Side-chain swaps in a minibinder against MazF

The target is MazF (transcriptional modulator of MazE/toxin) from Streptomycetaceae.

Target sequence: MTPLARGQVWRVQLATKTRAVVIVESDAALEALPGTAVCMMIDETEGAPDTVVTIPLAHPVRGAAVAVDLTALTDKRLRVGEFLGTVDAETMDRISAALRVTLDLT

Starting binder sequence: MTIIIEVPDEGIPPRELARRIKAQLGEDADAVRQALFAAMRLGAEARQQGLREITRTFPVEDSDGRVVRTNTARLIRIR

Predicted starting complex, target first:
């Protein structure tokens, strides 16, 4: 069983539909606070705005990570879903920059 | 250090929660983001377990991603 890690994309069952999400926590934070992870929703429609806080993805899913759309999910919720792959480091850097802008941390 | 976070039962948007945490921690953007993520996770855990409050430690990372210390978050659910 692979530990949860930053950049992993999982398809999870939410209220009425499945959604792809990307884990945005550092690996140190995931180790320190096991059992949950903060995730960013991926918009798989073609309607997502192209803004500095919406990051296009081609792999492991085609869509856009939406930095305003954060949620904390349990390890159980993620693991009963489907692991889809891992976002590359350069794209994760763009996601981190978008988070700083979205959260007004700069 | 201990950060105290009061969250209404209906929840609070992440931007507003970040603003409240920034008021306690000051201008260190990475520390505020780390505390925000810890708070969101503690809120989810407290709701899942039916707890009115929960306290956990979390790592403080520098800009290079190195853990330099830990902080404590105490999350309290309010009506």

Every structure and every effect on binding described here is a computed prediction, not a measurement.

1. Binding after the swap F37L is predicted to be weaker. On the binder's second helix, F37 rests against target V24, E25, V38 and L99. Leucine keeps E25 and V38 but loses the others, although binder R33 now reaches L99. The broad aromatic ring seems to fill this site better, and the starting design remains the parent sequence.

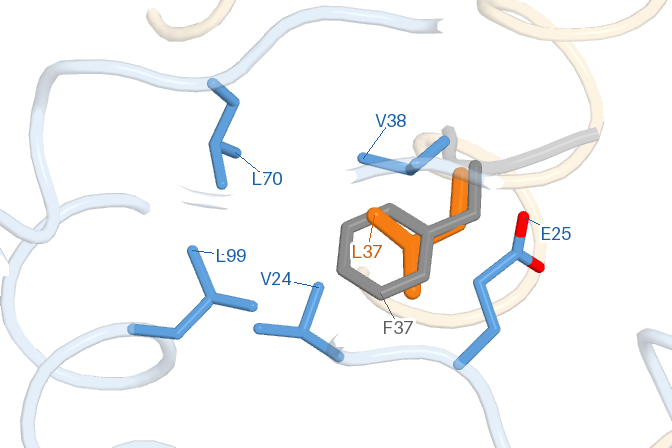
F37L beside target V24, E25, V38 and L99, with the old side chain gray, the new one orange and target residues blue. These views use one predicted model apiece and draw its polar contacts as dashes; the text counts only contacts that most of the models share.

2. The L36M+E61W swaps are predicted to compromise affinity. Methionine keeps leucine's contact with target L103. On the binder's second strand, tryptophan trades a hydrogen bond to target S26 for packing against A28, A29, A32 and L33. Other contacts vanish, including the salt bridge from binder D30 to target R100. These losses may outweigh the new packing, but neither swap can be blamed alone.

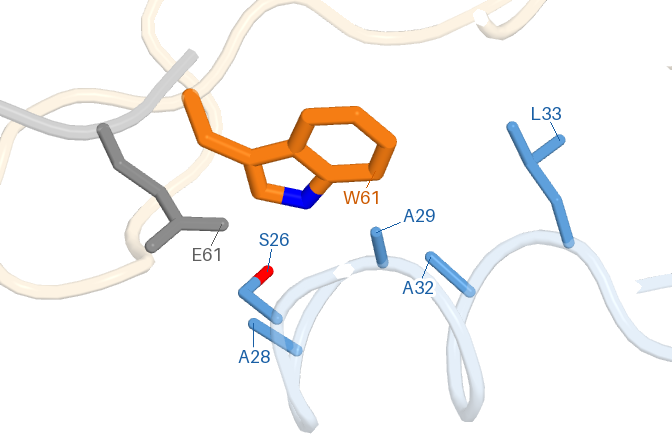
E61W with target S26, A28, A29, A32 and L33.

3. The bottom line on R33W is poorer predicted binding. R33, on the binder's second helix, only grazes target L105, whereas tryptophan lies against target S96 and L99. The contacts do not explain the decline, and added packing evidently need not help.

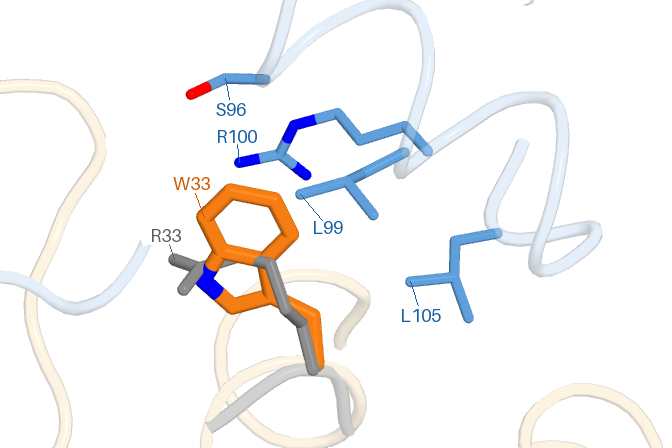
R33W with target S96, L99, R100 and L105.

4. Carrying F37A+M40I, the binder is expected to attach far less firmly. In the parent sequence, F37 and M40 lie a helical turn apart and share target V38, with M40 extending to target L70 and T71. The variant cannot be placed reliably on the target. Losing the ring while shortening and branching its neighbor plausibly dismantles a hydrophobic anchor.

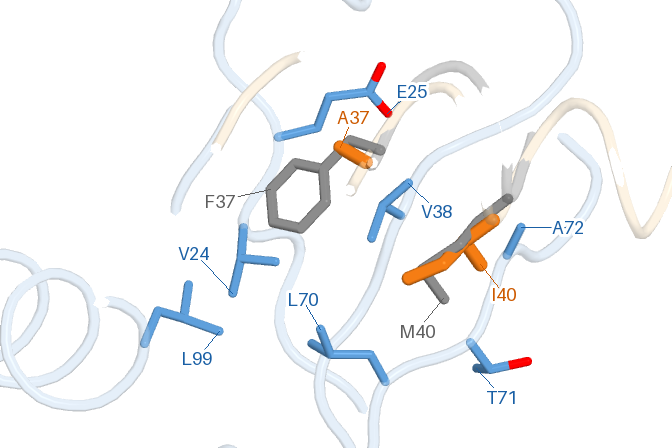
F37A+M40I with target V24, V38, L70, T71 and L99.

5. For the A29P variant, predicted binding improves. Binder A29, early in the second helix, touches target L105, while proline finds no consistent partner, so direct contacts do not account for the gain. Proline restricts the backbone and may help set the start of the helix. This variant becomes the parent sequence.

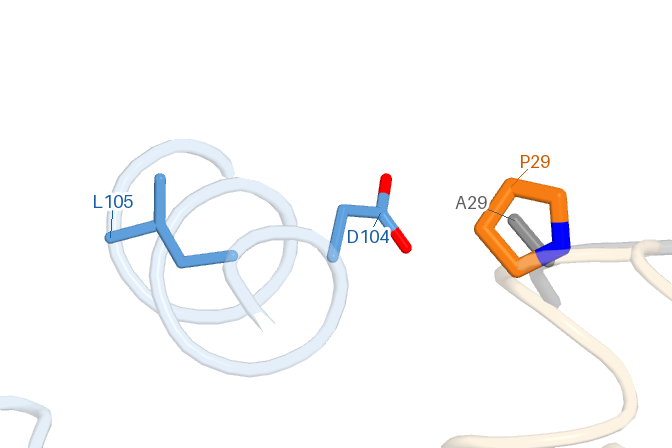
A29P with target D104 and L105.

6. Modelled binding after P14N is about the same. On the binder's first helix, proline brushes target L70, and asparagine makes similarly faint contact with L70 and L103. Neither engages much of the surface, and the swap is not carried forward here.

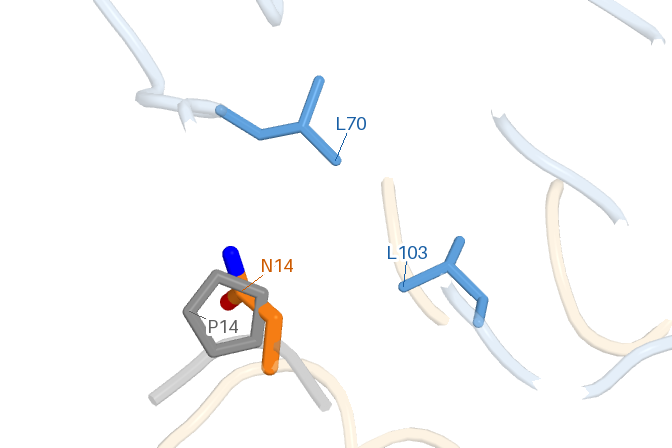
P14N with target L70 and L103.

7. The P59Y swap lowers predicted affinity. P59, on the binder's second strand, sits against A29 and A32 of a target helix, and tyrosine retains only A32. The compact proline may fit these small alanines more closely than a long aromatic side chain can.

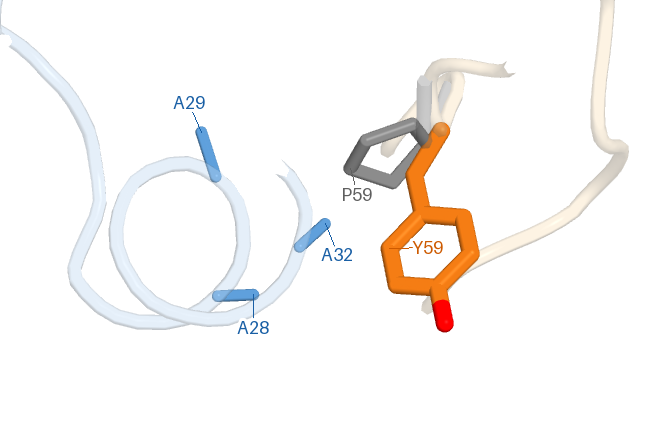
P59Y with target A28, A29 and A32.

8. The verdict on R15T+F37V is much poorer predicted binding. Binder R15, on the first helix, only skims target T102, while F37 covers target V24, E25, V38 and L99. No dependable bound arrangement emerges for the variant. Given the earlier F37L result, the missing ring is the likelier cause, though this pair does not isolate it.

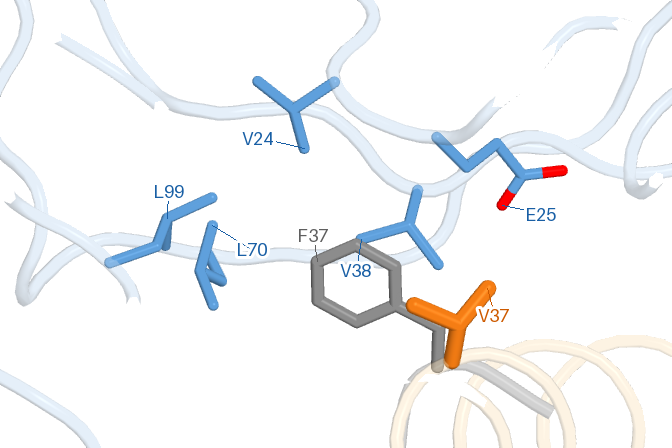
F37V with target V24, E25, V38 and L99.

9. With R33L+A44H, the binder is expected to hold the target more firmly. Both swaps lie on the second helix. Leucine settles against target L99, where arginine had no stable contact, and histidine turns alanine's glancing touch on target A72 into packing. Either could contribute by extending the contact surface, and both enter the parent sequence alongside A29P.

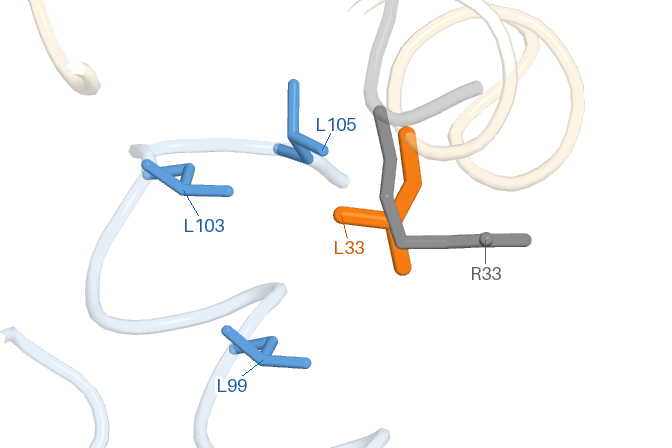
R33L with target L99, L103 and L105.

10. For the L36E+F37L variant, computed binding deteriorates sharply. Binder L36 had rested on target L103, and F37 on target V24, E25 and V38, but the variant's placement is uncertain. Burying a charge against leucine is generally costly, so glutamate may compound the penalty already seen for F37L.

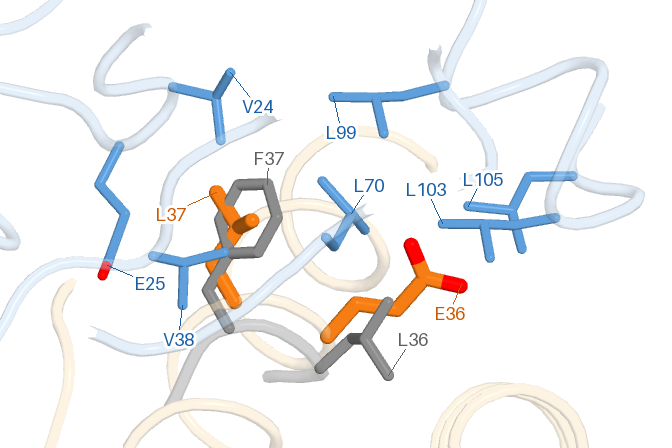
L36E+F37L laid onto the parent sequence's pose, with target V24, E25, V38 and L103.

11. Binding after R15K is predicted to be essentially unchanged. In the current parent sequence, R15 lies against target L103, while lysine lightly touches target T102, L103 and D104. One long, positively charged side chain apparently substitutes for the other, and arginine stays.

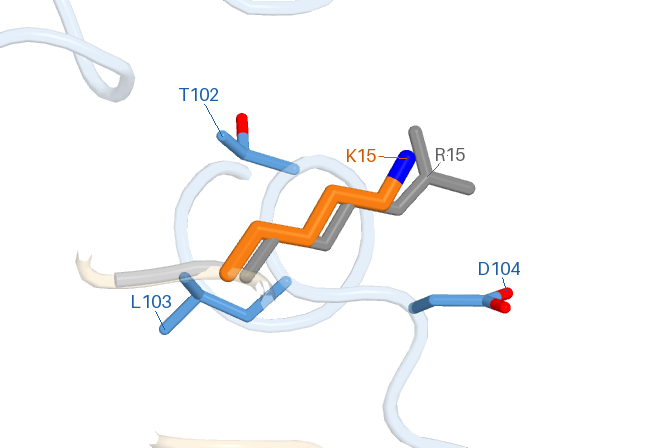
R15K with target T102, L103 and D104.

12. The V32F swap severely compromises predicted affinity. On the binder's second helix, valine meets target L105, whereas phenylalanine meets L103 instead. New contacts appear, including a salt bridge from binder K22 to target D104, but binder R41 loses a hydrogen bond to target T36. Such scattered changes suggest that the larger ring shifts how the binder sits.

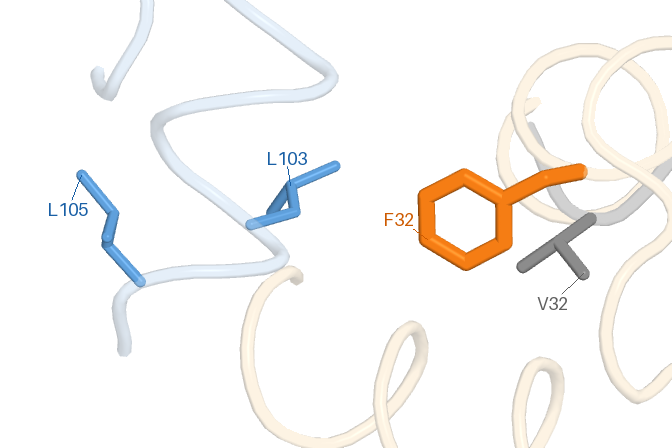
V32F with target L103 and L105.

13. The upshot of P14V is that predicted binding is largely unaffected. Proline grazes target L103, and valine only brushes L70 and L103. Valine seems to reach too little of these leucines to profit from its hydrophobicity, and the parent sequence stands.

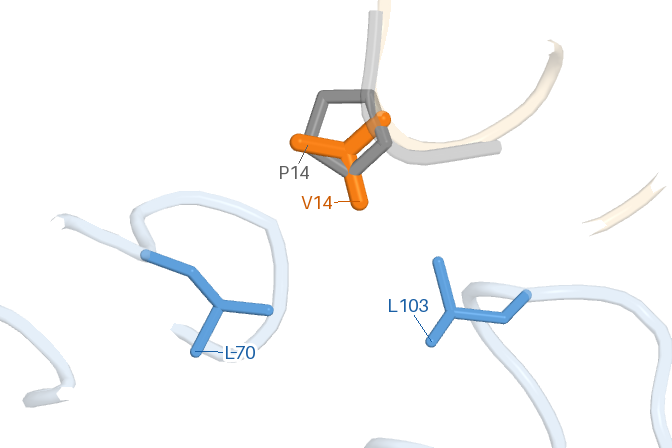
P14V with target L70 and L103.

14. Carrying P14N, the current binder is predicted to attach more firmly. Asparagine again only skims target L70 and L103, against proline's faint contact with L103, so the contacts offer no clear explanation. The same swap was neutral before R33L+A44H, which could reflect dependence on those residues or variability in the predictions. P14N joins the parent sequence.

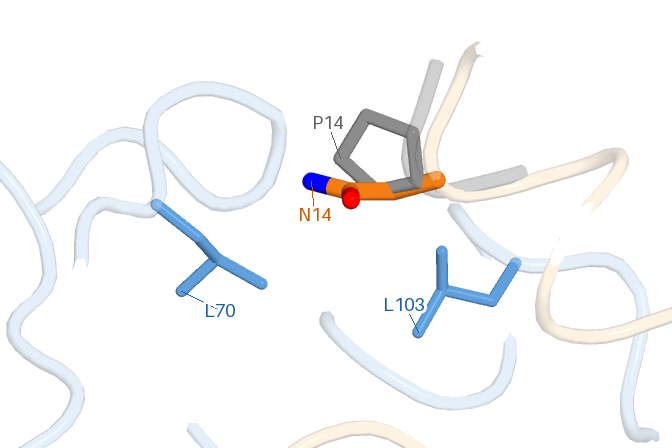
P14N beside target L70 and L103.

15. For the A18V+H44T variant, modelled binding declines. On the binder's first helix, valine keeps alanine's contact with target L103. Threonine replaces histidine's packing on target A72 with a hydrogen bond to its backbone, and binder L33 moves from target L99 to L105. The new bond may not repay the lost packing, though the two swaps' effects cannot be separated.

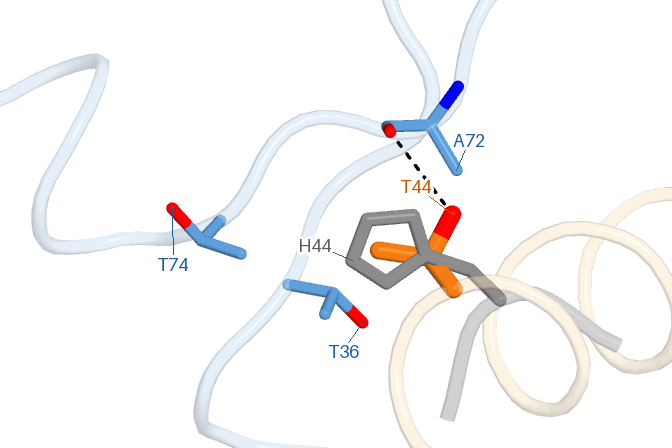
H44T with target T36, A72 and T74.

16. Predicted binding after L33R is far weaker. Binder L33 nestles against target L99, which the restored arginine scarcely reaches. Because H44 remains, this reversal isolates leucine's value in the parent sequence. Tryptophan also reached L99 yet fared worse than arginine, so the site appears to favor a hydrophobic side chain of moderate size.

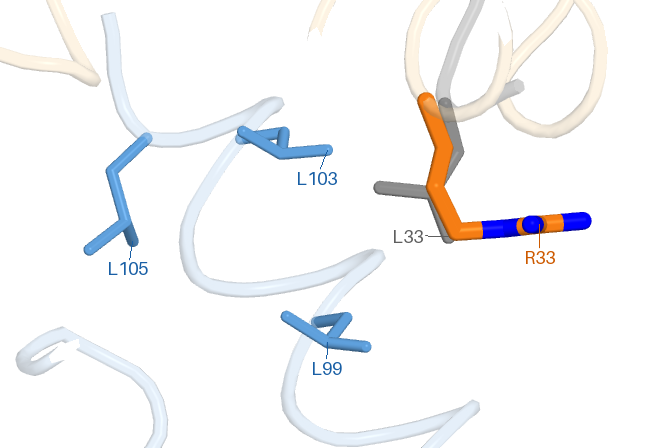
L33R with target L99, L103 and L105.

17. The A38K+R41I swaps are predicted to cut affinity drastically. On the second helix, binder A38 only grazes target L33, but R41 is extensively engaged. It forms a salt bridge with target E25 and hydrogen bonds to the target's T36 side chain and the backbone of its A29, L33 and T36. The variant has no convincing bound position. Isoleucine's side chain can make none of these bonds, which is the likely cause, although lysine may also interfere.

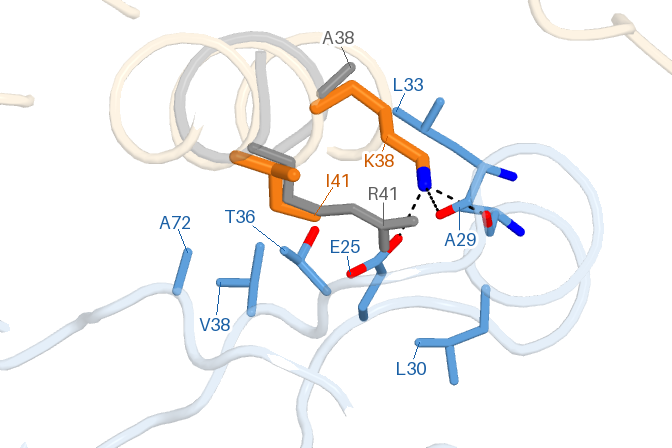
A38K+R41I with target E25, A29, L33, T36 and V38.

The best design overall carries P14N+A29P+R33L+A44H. It is predicted to bind far better than the starting design, and its interface is modelled with confidence.

Final binder sequence: MTIIIEVPDEGIPNRELARRIKAQLGEDPDAVLQALFAAMRLGHEARQQGLREITRTFPVEDSDGRVVRTNTARLIRIR

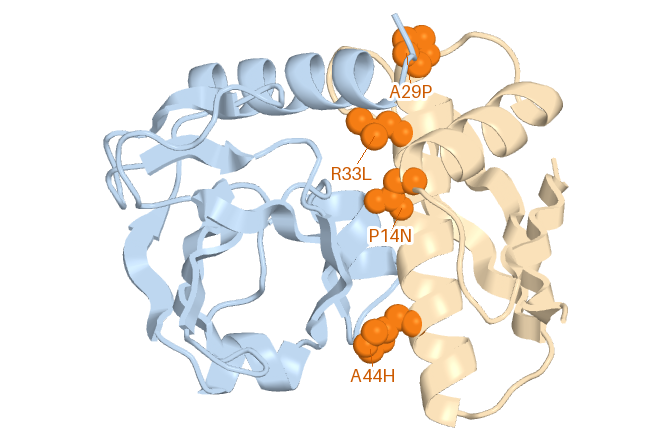
The final complex, with the target pale blue, the binder pale orange and side chains that differ from the start as orange spheres.

The predictions favor a binder whose second helix carries most of the interface. At its center, binder F37 supplies an aromatic ring for target V24, E25 and V38, and R41 supplies a charged hydrogen-bond donor for target E25 and the backbone around T36. Binder M40 spans target V38, L70 and T71. The case for M40 and R41 rests on contacts and paired swaps, since neither is changed alone.

Toward the target's C-terminus, the predictions favor modest aliphatic side chains: binder V32, L33 and L36 against target L105, L99 and L103, respectively. Binder D30 adds a salt bridge to target R100, and the favored P29 lies against target R100 and L105 in the final model. Around the edges, the preferred binder keeps a compact P59, E61 bonded to target S26, H44 against target A72, and N14, although the separate value of E61 and H44 is untested and N14 helps in only one background.

The swaps to avoid, as predicted here, are those that shrink binder F37, put bulky aromatics at positions 32, 33 or 59, or return arginine to position 33. Paired swaps also caution against placing a charge at position 36 or giving up the polar network of R41.